Researcher: The target is bacterial IhfB: MNKLELISVLKQRADLTKTEAAEIVEIFFDSLTEALANDERVEIRGLCSFFIKEYKSYTGRNPKTGAKVTIPAKKLPFFKCGKELKERVDF

The starting minibinder is: GPDWENMSLEEMLDKAAFSPEGIKKFLKKAGAAAKETGSEIEVAMALVIFFAKAKKNGVKYSKEEVVKVLKENGFSKVIVSTIEKVIDHLLKQ

Predicted structure:
């Protein structure tokens, strides 16, 4: 996921202007980069993907009661960056 | 109360219950999700969205209380520091 994609999602999900979303996104990435470079050797510094994954409605069961329940359709945010960081040996 | 244990972070983001208890429940669920997935960055993004939404809805929250709850739920120093800086920005607006 890149900065532009995160700005777009933040605008949509939090009902922000592009400027407001961009300011938050810059703080987020700059803080992570600075802290990881200083403390943990940049394991999360690589490119990350942020995307919305859609799930269709289905019928399932409450795991505590066993009662039948209809699970509504939903969209979930996903962030993809751990595999790329673990496989980067030349950085 | 509601069976929040079966709710995803996405479902909790969509709920409009921005109270001190709702915030604490969301942070606890986020901590569990971070441990389950092993990816604190994905959970940190949900936290950013959550606090930006809370601000847009006029919800007041204490930065100090949020930081305390994040630490109690096992977030790394990197994530706690990052969320703190985002909250500082949001509260100045």
């Amino acid at each position: 996921m890149n900065k532009l994609e995160l700005i777009s999602v933040l605008k949509q999900r939090a009902d922000l202007t592009k400027t407001e979303a961009a300011e938050i996104v810059e703080i987020f990435f700059d803080s992570l980069t600075e802290a990881l470079a200083n403390d943990e050797r940049v394991e999360i510094r690589g490119l990350c993907s942020f995307f919305i994954k859609e799930y269709k409605s289905y019928t399932g069961r409450n795991p505590k009661t066993g009662a039948k329940v209809t699970i509504p359709a939903k969209k979930l945010p996903f962030f993809k960056c751990g595999k790329e960081l673990k496989e980067r040996v030349d950085f | 109360g509601p069976d929040w244990e079966n709710m995803s972070l996405e479902e909790m983001l969509d709920k409009a219950a921005f109270s001190p208890e709702g915030i604490k429940k969301f942070l606890k669920k986020a901590g569990a999700a971070a441990k389950e997935t092993g990816s604190e960055i994905e959970v940190a993004m949900a936290l950013v969205i959550f606090f930006a939404k809370a601000k847009k809805n006029g919800v007041k929250y204490s930065k100090e209380e949020v930081v305390k709850v994040l630490k109690e739920n096992g977030f790394s120093k990197v994530i706690v520091s990052t969320i703190e800086k985002v909250i500082d920005h949001l509260l100045k607006q």

Modeller: Every structure here, and every gain, loss or lack of change, is computed rather than measured.

Researcher: What does I41Y+V86A do, taking the starting binder as the reference?

Modeller: Binder I41 rests against target L32, I44 and F79, while V86 grazes target I24, I27 and F28. The design ranks far worse. The pose shifts, Y41 meets target F28 and I44, and A86 no longer reaches F28. Tyrosine may be too bulky for this hydrophobic patch, or alanine may leave a gap.

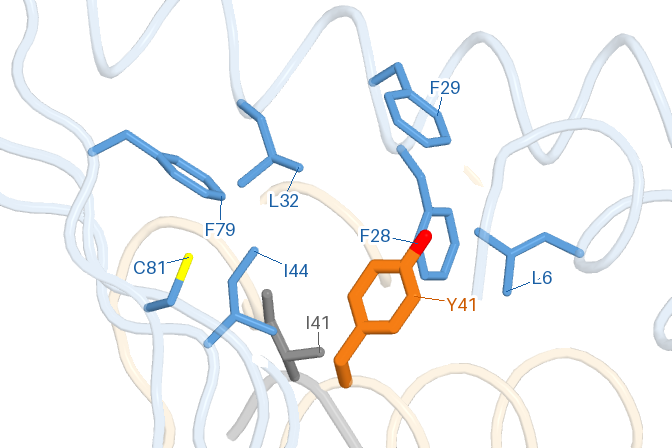
Binder I41Y, with the old side chain gray, the new one orange, and target residues including F28, L32, I44 and F79 blue. Here and below, any dashes link polar atoms that lie close in one sampled model; the text counts only contacts that most of the models share.

Researcher: And E10D+I41T, with a smaller residue at 41?

Modeller: Besides replacing that isoleucine, this shortens binder E10, which forms a salt bridge with target R13. Predicted binding is essentially unchanged, and the reference stays. D10 keeps the bridge and T41 lies against target L47, suggesting that position 41 can accommodate a small side chain.

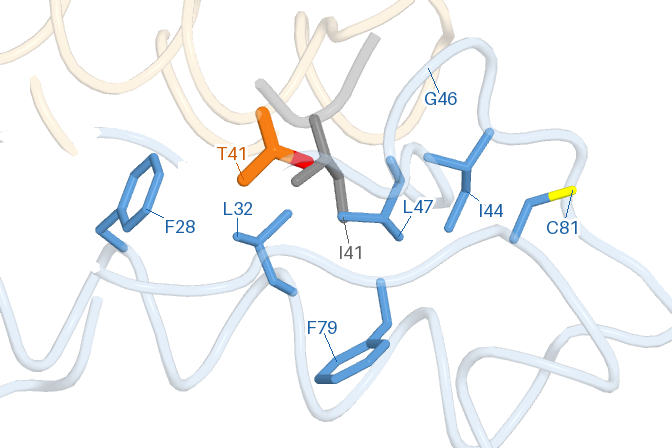
Binder I41T among target L32, I44, L47 and F79.

Researcher: What about V48L+T82N?

Modeller: Binder V48 contacts target L10 and F28. T82 touches target F28 and S31, with a hydrogen bond to the serine. The predicted effect is negative. L48 retains only F28, and N82 gives up S31 while bonding to the F28 backbone. The compact, beta-branched originals may fit this surface more closely.

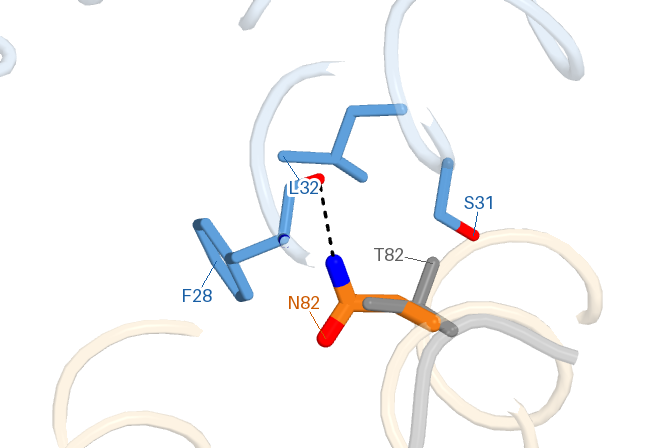
Binder T82N beside target F28, S31 and L32.

Researcher: How does D14E+I49V+K85G fare?

Modeller: Binder D14 forms a salt bridge with target R13, I49 leans on target L10, and K85 skims target I27, S31 and E34. The combination is predicted to impair binding. E14 loses the bridge despite keeping its charge, so side-chain length may matter. V49 touches target L10 and R13, while glycine at 85 could loosen the binder's fifth helix.

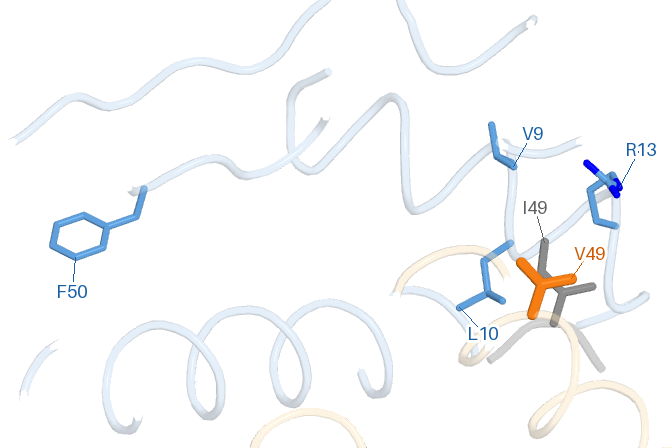
Binder I49V near target V9, L10 and R13.

Researcher: What happens with D14R+V78L?

Modeller: D14 supplies that bridge to target R13, and binder V78 sits against target A35. Predicted binding is reduced. R14 has no lasting contact, and L78 moves to target L32. Putting a positive charge where an acid paired with arginine is a plausible cause, though the leucine may contribute.

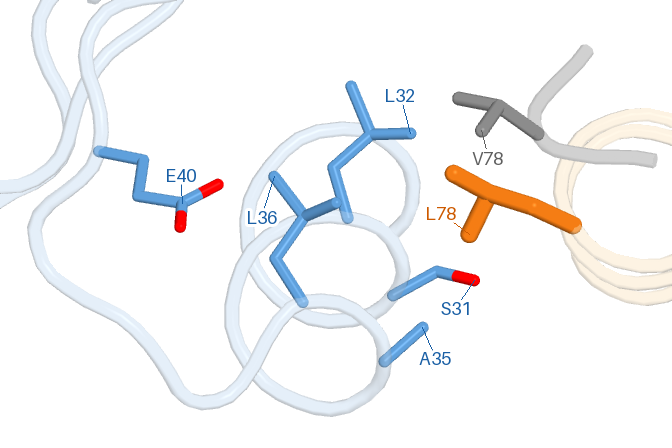
Binder V78L with target L32, A35 and L36.

Researcher: And S8A+L90V?

Modeller: Binder S8 is in a loop without a regular target partner, and L90 touches target I24. This ranks worse. V90 meets target E20, E23 and I24, but the pose moves, and binder D14 and K53 both lose target R13. The local gains may come at the expense of contacts elsewhere.

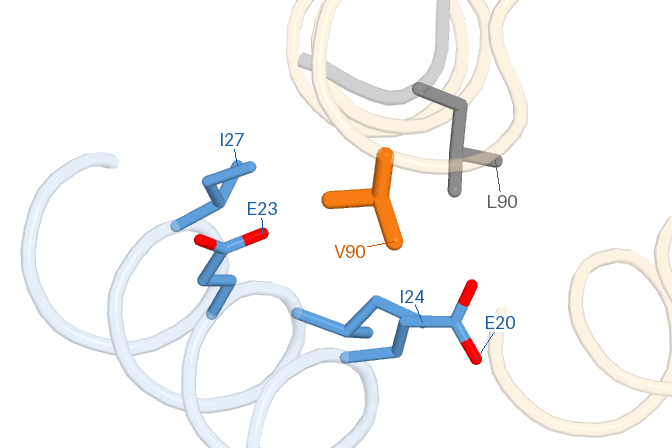
Binder L90V beside target E20, E23 and I24.

Researcher: What does Y61F+V78A do?

Modeller: Binder Y61 is another loop residue with no persistent target contact, whereas V78 meets target A35. The predicted effect is about neutral, so neither substitution is kept. In a shifted pose, A78 finds target L36, which may compensate for losing A35.

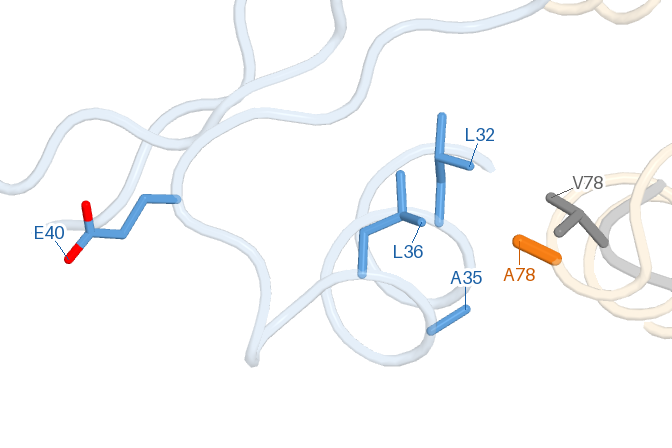
Binder V78A near target L32, A35 and L36.

Researcher: How about E10Y+I41W?

Modeller: These replace the binder's E10 bridge to target R13 and its I41 contacts with target L32, I44 and F79. The pair is predicted to destabilize the complex. Y10 only brushes R13, and W41 meets target F28 and I44, as tyrosine did. Both aromatic residues at 41 appear in poorer designs, hinting at a size limit, although neither comes alone.

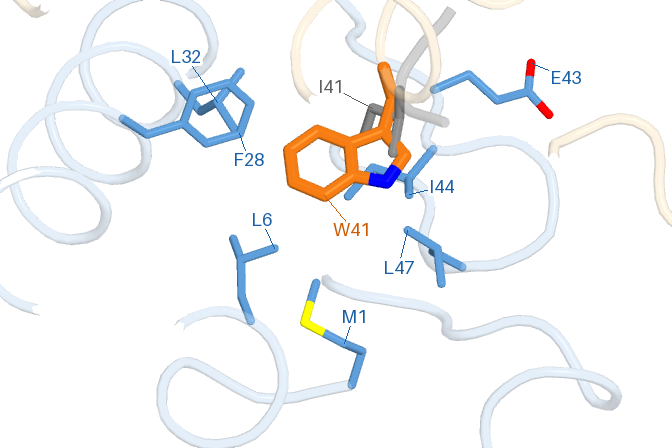
Binder I41W among target F28, L32, I44 and L47.

Researcher: What comes of H89Y+L90Q?

Modeller: Binder H89 lies along target E23 and I27 and hydrogen-bonds to E23, while L90 covers target I24. The design ranks worse. Y89 touches all three but lacks that bond, and Q90 stays on I24. The missing bond, or a polar amide against a hydrophobic side chain, could explain the drop.

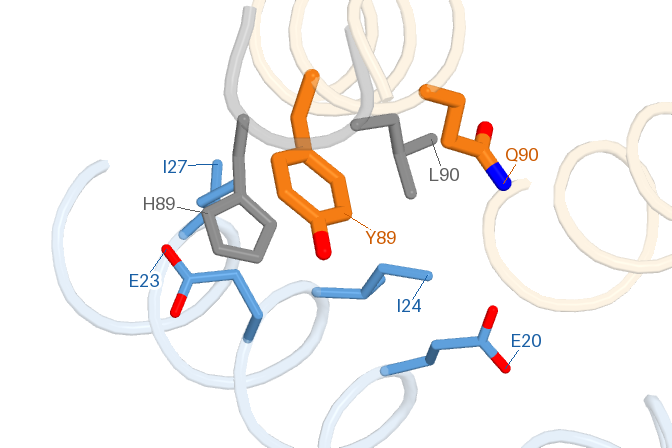
Binder H89Y+L90Q facing target E23, I24 and I27.

Researcher: And K25A+M45K?

Modeller: Binder K25 has no consistent partner on the target. M45, in the third helix, nestles against target L6, F28 and F79. The predicted effect is positive, and this becomes the reference. The pose adjusts, and K45 contacts target M1, L6, F28 and F29. Both it and binder E42 hydrogen-bond to the M1 backbone. Lysine probably suits the site because its carbon chain covers hydrophobic residues while its amino group reaches a backbone carbonyl, though K25A may also contribute.

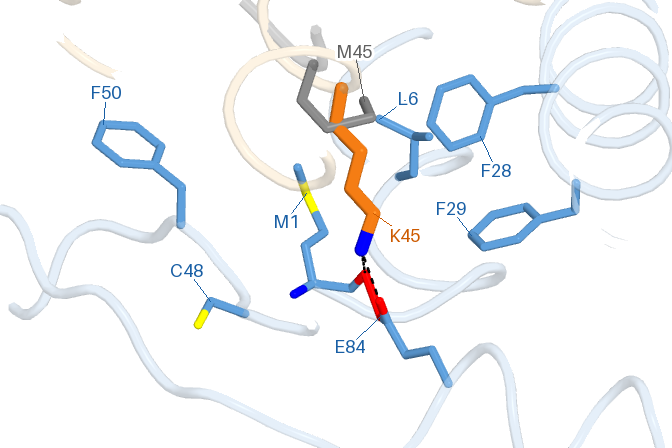
Binder M45K with target M1, L6, F28 and F29.

Researcher: On that reference, what does S39M+V48F do?

Modeller: Binder loop residue S39 just reaches target R45, and V48 rests on target L10 and F28. Predicted binding is greatly reduced. M39 meets target L85 and V89, F48 trades target L10 for I24, and both bonds to target M1 disappear as the pose shifts. The larger side chains may push the binder out of position.

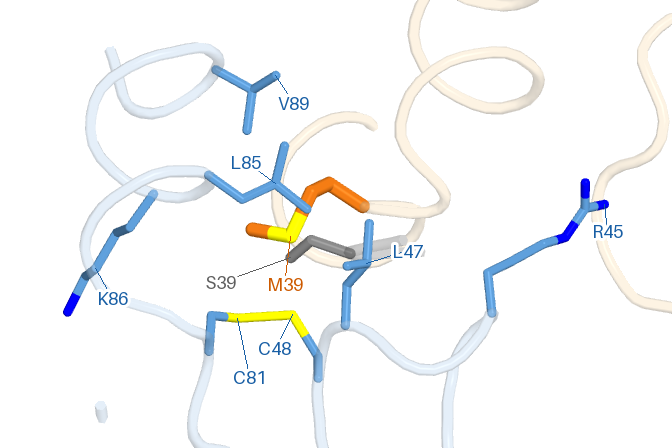
Binder S39M near target R45, L85 and V89.

Researcher: What about T37I+V86W+H89Y?

Modeller: Binder T37 makes no sustained contact. In this reference, V86 touches target F28, and H89 touches target E23 and I27. The design ranks far worse. W86 bonds to the target's I24 backbone and Y89 to its E23, but the binder shifts, with K45 losing target F28 and I49 losing target L6 and V9. Tryptophan may act as a wedge that unseats the third helix.

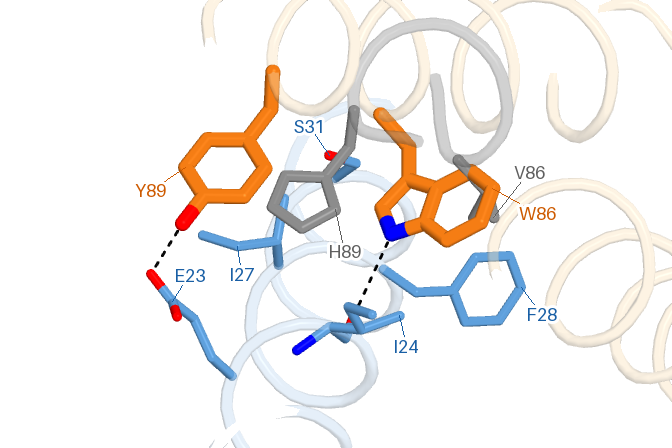
Binder V86W+H89Y alongside target E23, I24, I27 and F28.

Researcher: How does A33V+K53V compare?

Modeller: Binder A33 has no settled target contact. K53 lies against target R13 and A14 and bonds to the R13 backbone, placing two positive charges close together. The pair is predicted to improve binding and is carried into the reference. With some movement of the pose, V53 keeps both neighbours without the hydrogen bond, and V33 still has no partner. Relief of charge repulsion is a likely reason, though K53V is not seen alone.

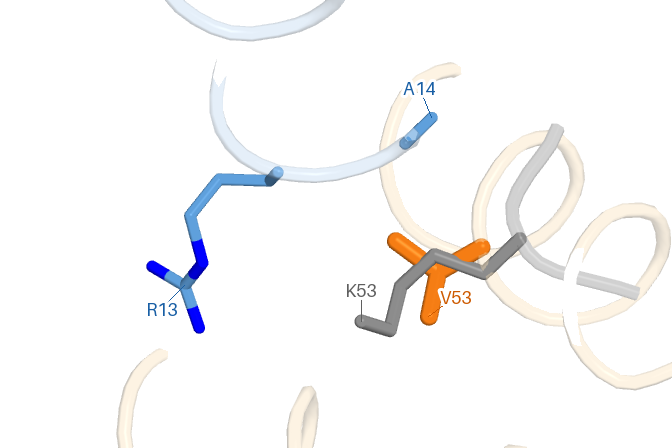
Binder K53V beside target R13 and A14.

Researcher: And E10I+L13P+K56E?

Modeller: Binder E10 now only grazes target R13, while binder L13 rests against it. K56 bonds to that arginine's backbone and touches target A14 and D15. The predicted effect is negative. The pose changes and I10 reaches target F79, but P13 loses contact, binder D14 loses its salt bridge, and E56 sits near the similarly charged target D15. Proline may distort the first helix, and the two acids probably repel.

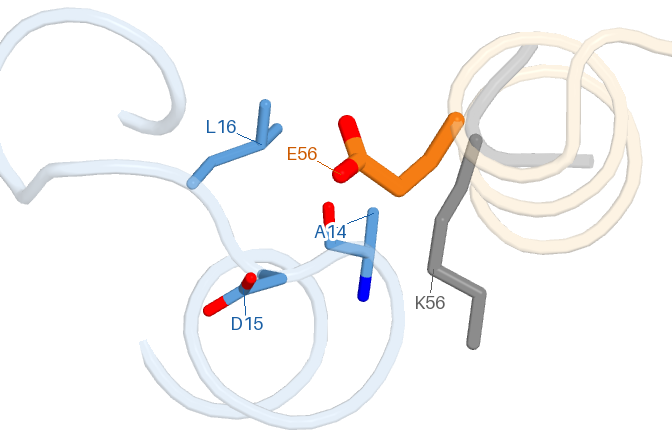
Binder K56E near target A14, D15 and L16, with the old binder laid onto the new pose.

Researcher: What does A46R+V69L+I87V do?

Modeller: None of these three binder residues is in regular contact with the target. The design ranks better and becomes the reference. R46 lightly brushes target M1, L69 and V87 still have no target partners, and binder H89 regains target E23. These small contact changes do not explain the gain.

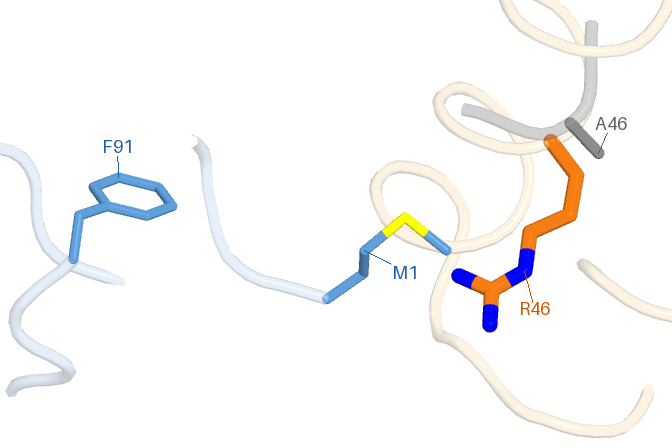
Binder A46R with target M1 and F91.

Researcher: How about I79E+I83Y?

Modeller: Both sit in the binder's fifth helix, I79 making glancing contact with target L32 and I83 with target F28. The pair is predicted to destabilize the complex severely. E79 finds no partner, and Y83 presses against F28, while binder K45 loses target F28 and F29 and binder I41 loses L32. Tyrosine may crowd out existing contacts, and a charge is probably costly in such hydrophobic surroundings.

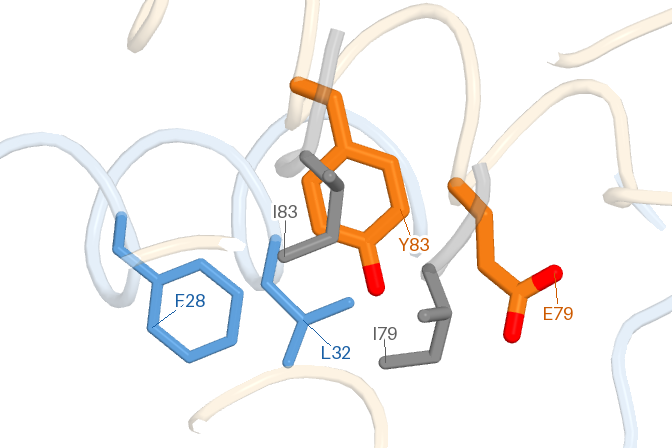
Binder I79E+I83Y near target F28 and L32.

Researcher: And K45I+R46L+V53Q?

Modeller: Binder K45 bonds to the target's M1 backbone and lies against its L6, F28 and F29. R46 skims target M1, and V53 covers target R13 and A14. Predicted binding is sharply reduced. Q53 gains a hydrogen bond to R13, but the pose shifts, I45 keeps only L6 and F28, and binder positions 42, 45, 46 and 49 all lose M1. Isoleucine's side chain cannot donate a hydrogen bond, which fits a role for lysine's amino group without isolating it.

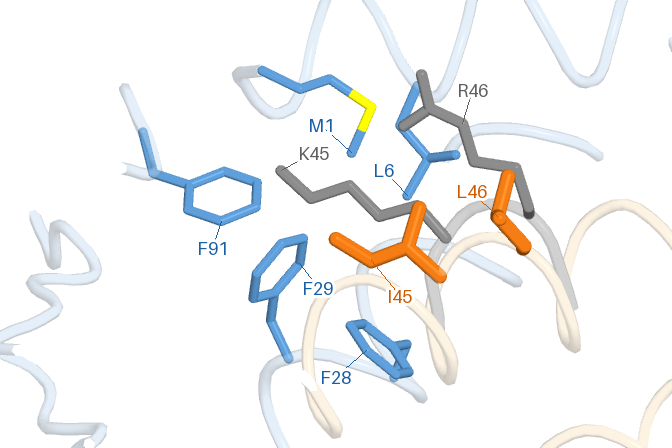
Binder K45I+R46L among target M1, L6, F28 and F29.

Researcher: Which design is best overall?

Modeller: The one carrying K25A+A33V+M45K+A46R+K53V+V69L+I87V, which ranks far better than the start and has a confidently predicted interface.

Its sequence is: GPDWENMSLEEMLDKAAFSPEGIKAFLKKAGAVAKETGSEIEVAKRLVIFFAVAKKNGVKYSKEEVVKLLKENGFSKVIVSTIEKVVDHLLKQ

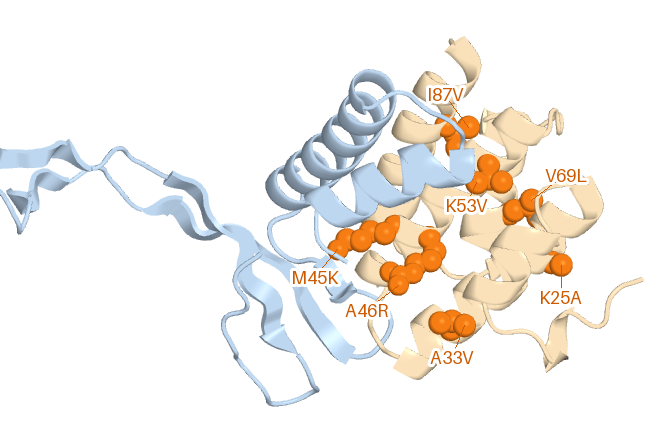
The whole final complex, with the target pale blue, the binder pale orange, and side chains that differ from the start as orange spheres.

Researcher: What does this target want from a binder?

Modeller: The predictions favor modestly sized side chains over the target's hydrophobic surface. Binder A44, K45, V48, T82 and V86 gather around target F28. Binder I41 covers target L32 and I44, I49 covers target M1, L6, V9 and L10, and V78 covers target A35, L36 and V42. Binder H89 and L90 extend the interface over target E23, I24 and I27. Threonine at 41 and alanine at 78 appear tolerated.

Around that core, they favor binder K45 and E42 bonding to the target's M1 backbone. Beside target R13, they favor aspartate at binder position 14 for a salt bridge, uncharged valine at 53, and lysine at 56 for a backbone hydrogen bond. The final model also pairs binder K85 with target E34 and holds target R45 through the backbones of binder G31, N73 and G74.

They disfavor aromatic bulk at binder positions 41, 48, 83 and 86, acids at 56 and 79, and proline or glycine within the contacting helices. Because the substitutions come in groups, each preference is an inference. Across these designs, a new contact often fails to improve predicted binding when established ones are lost along with it.